# Nanobody mutations against a pentapeptide repeat-containing protein from Eubacteriales

Target sequence: MRMFEQEEYDGQDFAGLKEPEQQVEELKFHDCRFDGGDFSESVFKNCSFEKCRFTGARLGACRFEHCSIVNCTFQYAGLFAAVFEECKLTGTVFVGANTASIQIIGGDWSYTDLREMDFYKMELENINFRGADLNRAKLEKCRIKNCDFEGAMISGASFRQSDLRDSNLGATDILGADFRGARIDVQQAIDMARALGAKFEP

Starting nanobody, numbered sequentially like the target: EVQLVESGGGLVQPGGSLRLSCAASGYTVSDNAMGWYRQAPGKGREFVAAIFVFGNTYYADSVKGRFTISRDNSKNTVYLQMNSLRAEDTAVYYCAALGDGLDDVDYWGQGTQVTVSS

Backbone model:
């Protein structure tokens, strides 16, 4: 019997729930707790999570496909090899999560808390990071294409040896981040010159 | 009925400080994203600061390092601590209940006037 027989759940306490290797589709969770749960290798498809907690949950190798995960927390969650495909994560927190080998395939990651997250060698494409907190994040040796970092916080972040061409760095603290060895495009070079106080007048 | 009531505005000299409060009723501050916006005379309303459900914050560039948003969930109240005030900060300041981003405001407060003048 599937644990989630209803279409919508509000204020439910599922702390410690173990439902690994499950297919979960078209369900809505509002203000639900999944703290310390185990959903390893499960697939969530077209689900909605709002104000939900996954604190310390085991989410290894899980997939979120076309999900809304708004104003949630994955603090201290185990997200090793997890996949987020075309998800909306506005306002969601990842502080202290284990995100090794995570995949992010498109989606809206605006205003997320991604401080100190390690993206080393990741492929990041078609992702909205507007207003995200990437302070002290490590985006080294990444391929970063068609990503929008408008207004993102990047102080202390590293983009060393990353390919940033075709991504938007508008309204960021460019001088606060490390771009040594990065590949940049013309617009990004203009943004960097303006951050140094130069006027670009072609 | 949702009501957001701002207080703490007033006249202050450049370099001074003010703390704005936004008391909410019919709306739980700890469960929702909240923000501060401002409108200077003759200008459009602009974003100042936001605090999200799990405590992450975001600030407009013009106020970073000078303003701090916080909340006290036991009083159902959001605060804006404004330090090192400048003449350019003169505006009506509005508390806002946010939906799905900074341009998605579900409820506005009535506003409180802040005037920075020597």
């Amino acid at each position: 019997m599937r644990m989630f027989e209803q279409e919508e759940y509000d204020g439910q306490d599922f702390a410690g729930l173990k439902e690994p290797e499950q297919q979960v589709e078209e369900l809505k969770f509002h203000d639900c707790r999944f703290d310390g749960g185990d959903f390893s290798e499960s697939v969530f498809k077209n689900c909605s999570f709002e104000k939900c907690r996954f604190t310390g949950a085991r989410l290894g190798a899980c997939r979120f496909e076309h999900c809304s995960i708004v104003n949630c927390t994955f603090q201290y969650a185990g997200l090793f090899a997890a996949v987020f495909e075309e998800c909306k994560l506005t306002g969601t927190v990842f502080v202290g999560a284990n995100t090794a080998s995570i995949q992010i395939i498109g989606g809206d990651w605006s205003y997320t808390d991604l401080r100190e997250m390690d993206f080393y060698k990741m492929e990041l494409e078609n992702i909205n990071f507007r207003g995200a907190d990437l302070n002290r994040a490590k985006l080294e040796k990444c391929r970063i294409k068609n990503c929008d970092f408008e207004g993102a916080m990047i102080s202390g972040a590293s983009f060393r040896q990353s390919d940033l061409r075709d991504s938007n760095l508008g309204a960021t603290d460019i001088l606060g981040a490390d771009f040594r060895g990065a590949r940049i495009d013309v617009q990004q070079a203009i943004d960097m010159a303006r951050a140094l106080g130069a006027k670009f007048e072609p | 009925e949702v009501q957001l009531v701002e207080s703490g505005g007033g006249l202050v000299q450049p370099g001074g400080s003010l703390r704005l409060s936004c008391a909410a009723s019919g709306y739980t501050v700890s469960d929702n994203a909240m923000g501060w916006y401002r409108q200077a005379p003759g200008k459009g309303r602009e974003f100042v600061a936001a605090i999200f459900v799990f405590g992450n914050t975001y600030y407009a560039d013009s106020v970073k390092g000078r303003f701090t948003i916080s909340r006290d969930n036991s009083k159902n109240t959001v605060y804006l601590q404004m330090n090192s005030l400048r003449a350019e900060d003169t505006a009506v300041y509005y508390c806002a209940a946010l939906g799905d981003g900074l341009d998605d405001v579900d409820y506005w407060g009535q506003g409180t006037q802040v005037t920075v003048s020597s």

None of these binders was made or assayed, and all structures and binding effects are computed predictions.

## N56R

The starting nanobody served as the first template. It had no reliable pose, so its CDR2 residue N56 had no assignable contacts. With N56R, predicted binding was diminished. The pose remained uncertain, leaving no structural explanation.

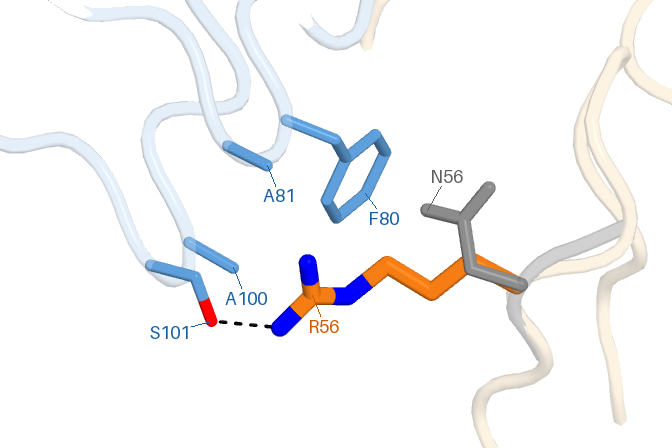
N56R near target F80, A81, A100 and S101, with the old binder overlaid on the new pose (old side chain gray, new orange, target residues blue). Here and below, any dashes link polar atoms that lie close in one sampled model; the text counts only contacts that most of the models share.

## Y58I

Y58, also in CDR2, likewise had no known partners. Changing it to isoleucine decreased the predicted affinity. An aromatic ring and its hydroxyl were gone, but without a trustworthy pose the loss could not be traced to a contact.

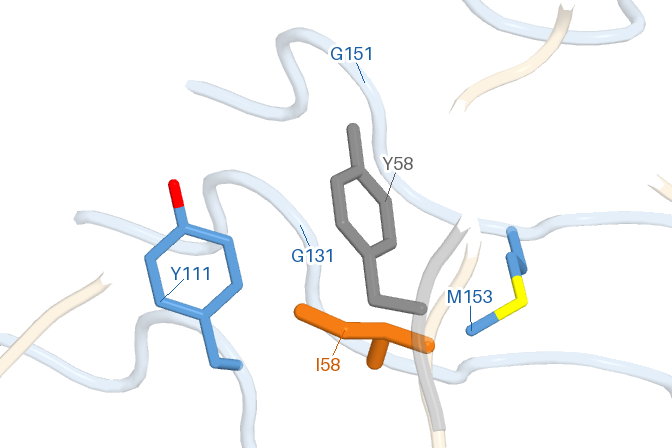
Y58I with target Y111, G131, G151 and M153.

## Y58R

The same tyrosine was next replaced with a flexible, positively charged arginine. Modelled binding deteriorated relative to the template. This variant also failed to dock convincingly, and the starting sequence was kept.

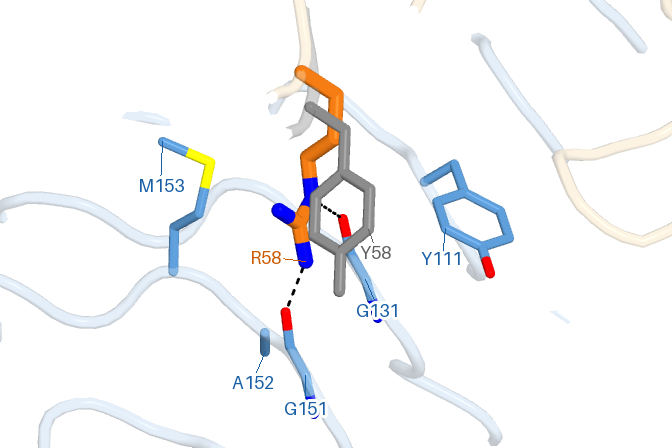
Y58R with target Y111, G131, G151, A152 and M153.

## L102I

In CDR3, L102, whose contacts were also unknown, became its isomer isoleucine. The variant was predicted to be a much better binder and became the template. A credible pose emerged, with I102 against target Y111. Isoleucine branches closer to the backbone, which may have steadied the loop beside that ring.

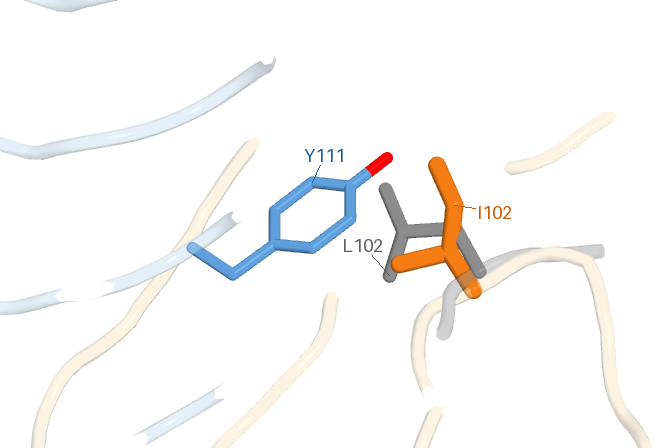
L102I with target Y111.

## Y58H

In the new template, binder Y58 rested on target Y111 and G131. With histidine there, computed binding was diminished. H58 kept both contacts, but binder F54 left target K51 and binder D100 approached the like-charged target E50, although an unfavorable pairing of binder D31 with target D31 disappeared. The smaller ring may have shifted the fit.

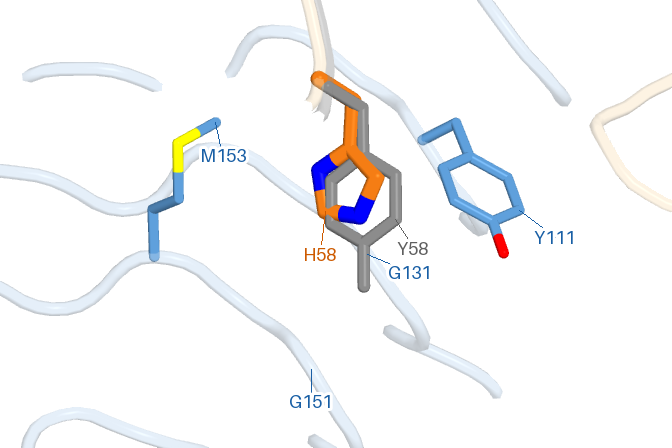
Y58H with target Y111, G131, G151 and M153.

## G101P

G101 in CDR3 only grazed target T90 and Y111. Changing it to proline lowered the predicted affinity. P101 made no lasting contact, and binder D100 stopped packing on target K88, though the D31–D31 repulsion again vanished. The loop may have needed glycine's small size or backbone freedom.

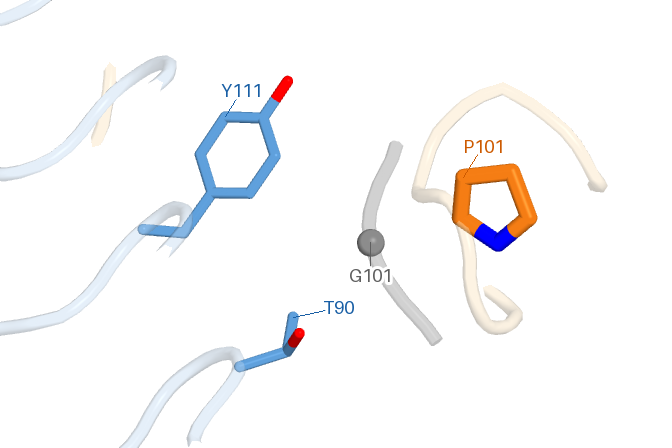
G101P with target T90 and Y111.

## N32H

N32 in CDR1, hydrogen-bonded to target K51, was changed to histidine. Modelled binding held about steady, and the template was retained. H32 had no persistent partner, which suggested that the hydrogen bond contributed little.

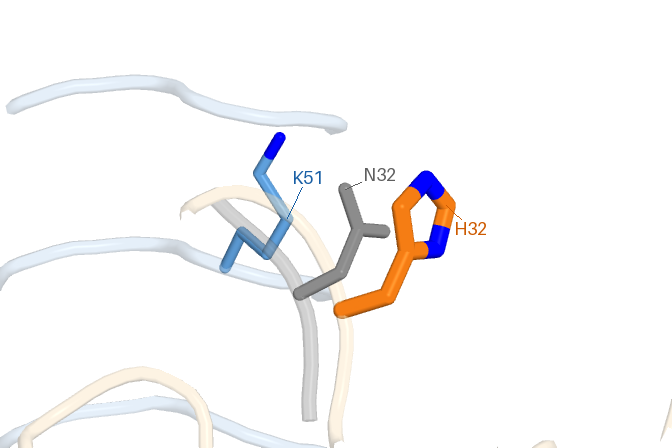
N32H with target K51.

## D100W

D100 in CDR3 packed against target K88 and formed a salt bridge with it. Variant D100W was predicted to be a severely compromised binder. No reliable pose remained. Replacing a small anion with a bulky neutral ring removed the charge pairing and may also have crowded the site.

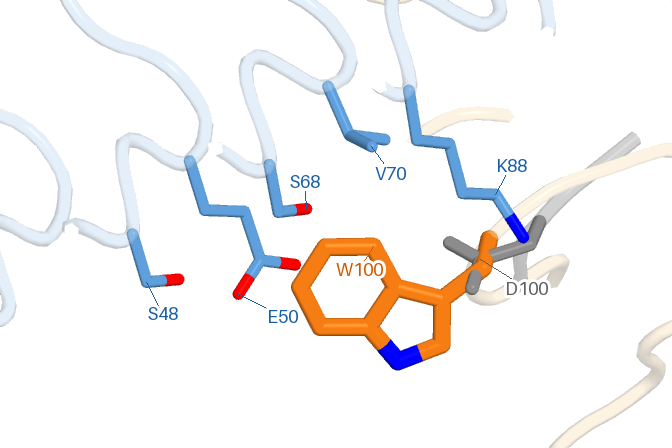
D100W with target S48, E50, S68, V70 and K88.

## F54L

F54 in CDR2 lay across target K51, R53, N71, C72 and T73, all in loops. With leucine there, predicted binding was sharply diminished. The pose became uncertain. Leucine is also hydrophobic, so this patch probably required the breadth and flatness of the ring.

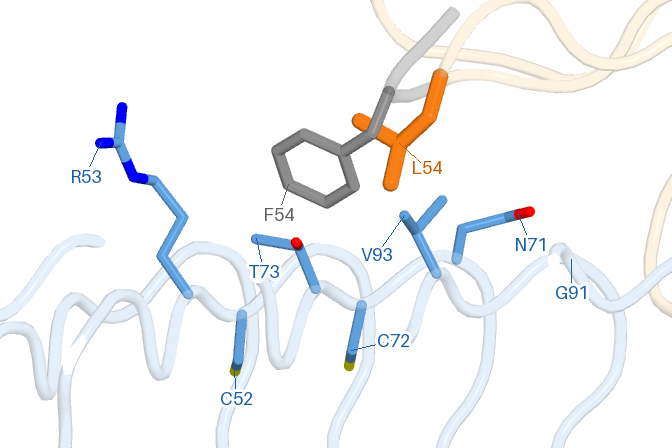
F54L with target C52, R53, N71, C72, T73, G91 and V93.

## F54R

The same loop-spanning phenylalanine was changed to arginine. This decreased the computed affinity. R54 hydrogen-bonded to the backbone of target K51, C52 and N71 and packed on C72, T73 and V93, but sat near the positive R53. Binder F52 and N56 lost packing on target G91 and V93, respectively, while binder Y58 reached G151. Arginine's reach and flat tip may have replaced the ring better than leucine did, at the cost of charge repulsion.

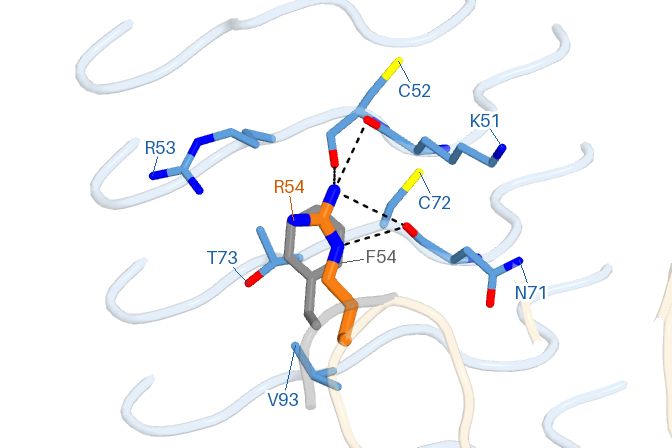
F54R with target K51, C52, R53, N71, C72, T73 and V93.

## F52L

F52 in CDR2, which packed on target G91 and Y111, became leucine. Modelled binding deteriorated. L52 merely brushed those residues and N71. Binder Y58 replaced N56 in hydrogen-bonding to the target Y111 backbone and moved from G131 to M153, while binder D100 neared target E50. Leucine probably covered the surface over G91 less well than a ring.

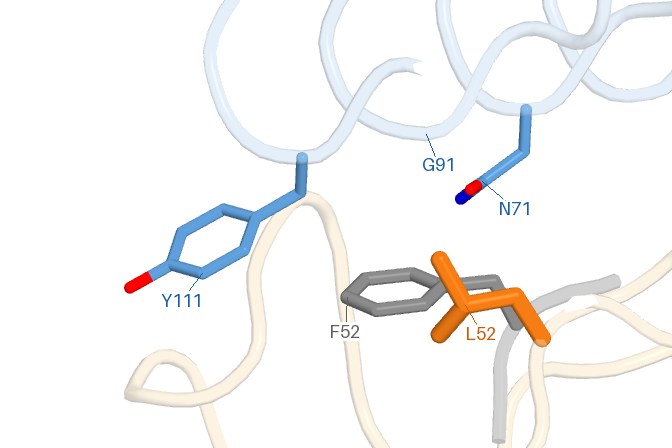
F52L with target N71, G91 and Y111.

## F52R

Arginine was then tried in place of the ring on target G91 and Y111. The variant was predicted to be a far poorer binder. It had no dependable pose. Burying a charge in this snug contact was probably costlier than underfilling it with leucine.

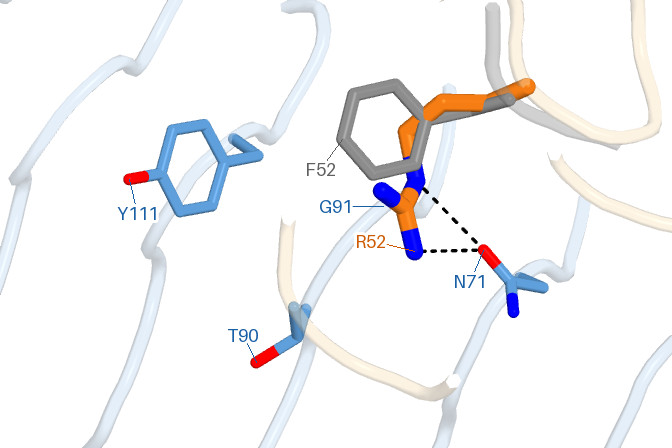
F52R with target N71, T90, G91 and Y111.

## G101V

Binder G101, lightly touching target T90 and Y111, was changed to valine. Predicted binding was greatly diminished. The complex could no longer be placed with confidence. As with proline, added bulk and a restricted backbone were plausible causes.

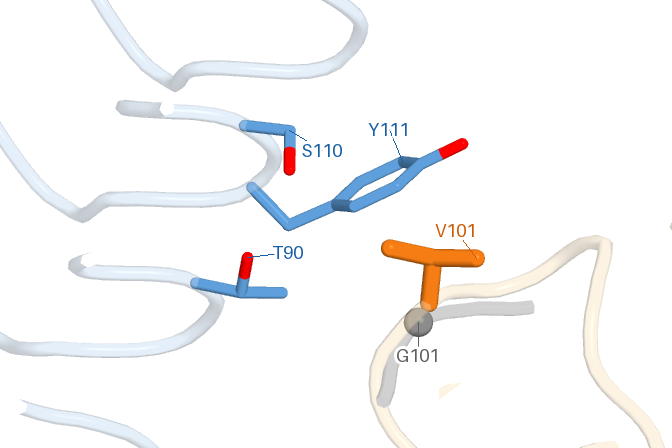
G101V with target T90, S110 and Y111.

## I102P

Binder I102, resting on target Y111, became proline. This increased the predicted affinity, and the variant became the template. P102 still packed on Y111. Binder D100 gained packing on target V70 and T90 and a backbone hydrogen bond to N71, while binder N56 lost its bond to the Y111 backbone. Proline may have further restrained CDR3 in a suitable shape.

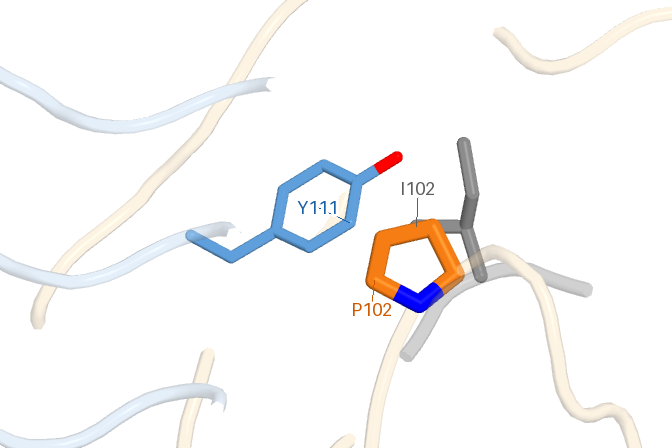
I102P with target Y111.

## D31T

Binder D31 in CDR1, whose backbone hydrogen-bonded to target K51, was changed to threonine. Modelled binding stayed about level, and the mutation was not carried forward. T31 kept the bond, though binder D100 lost contact with target T90. A bond made by the main chain probably depended little on the side chain.

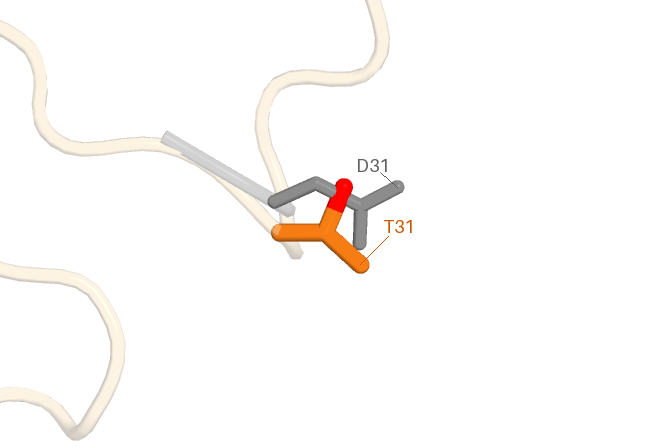
D31T, with no target residue near enough to be drawn.

## Y59I

Y59 in CDR2 had no stable contact with the target. Variant Y59I was predicted to be an improved binder and became the template. I59 only skimmed target M153, but binder F47 now packed on target Y111, V53 packed on K51, and K64 hydrogen-bonded to S155. Binder D100 lost its contact with target T90, and D103 its salt bridge with R130. The benefit was probably indirect, through a small reseating of the nanobody.

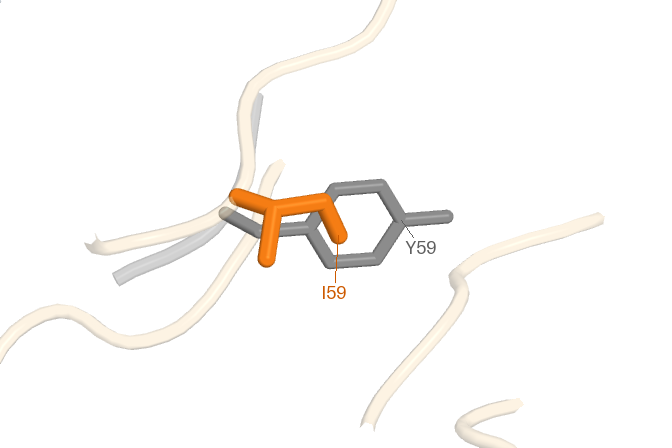
Y59I, with no target residue near enough to be drawn.

## The final design

The best design overall carried Y59I and L102P, the latter reached through isoleucine. It had a confidently modelled interface and was predicted to bind far better than the start.

Final sequence: EVQLVESGGGLVQPGGSLRLSCAASGYTVSDNAMGWYRQAPGKGREFVAAIFVFGNTYIADSVKGRFTISRDNSKNTVYLQMNSLRAEDTAVYYCAALGDGPDDVDYWGQGTQVTVSS

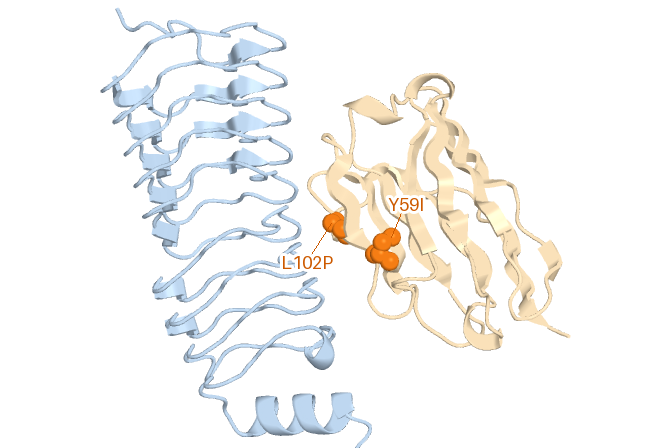
The whole final complex, with the target pale blue, the binder pale orange and the side chains that differ from the start as orange spheres.

## What the predictions favored for this target

The predictions favored aromatic rings in CDR2: F54 across the target loops at K51–R53 and N71–T73, F52 on G91 and Y111, and Y58 on Y111, G131 and M153, with a hydrogen bond to the G151 backbone. Leucine or arginine at 52 or 54 was disfavored, as was histidine at 58. Isoleucine and arginine at 58 also fared worse, though only tested before a reliable pose existed. The same caveat applied to arginine at binder 56, where the retained asparagine finally bonded to the target G91 backbone.

In CDR3, they favored aspartate at 100 to pair with target K88, despite nearby E50, glycine at 101, and a compact, restraining residue at 102 against Y111, with proline best. Tryptophan at 100 and valine or proline at 101 were changes to avoid.

At the margins, isoleucine was preferred to tyrosine at binder 59, with framework F47 reaching target Y111 and K64 reaching S155 and D173. Binder positions 31 and 32, beside target K51, each tolerated the one substitution tried.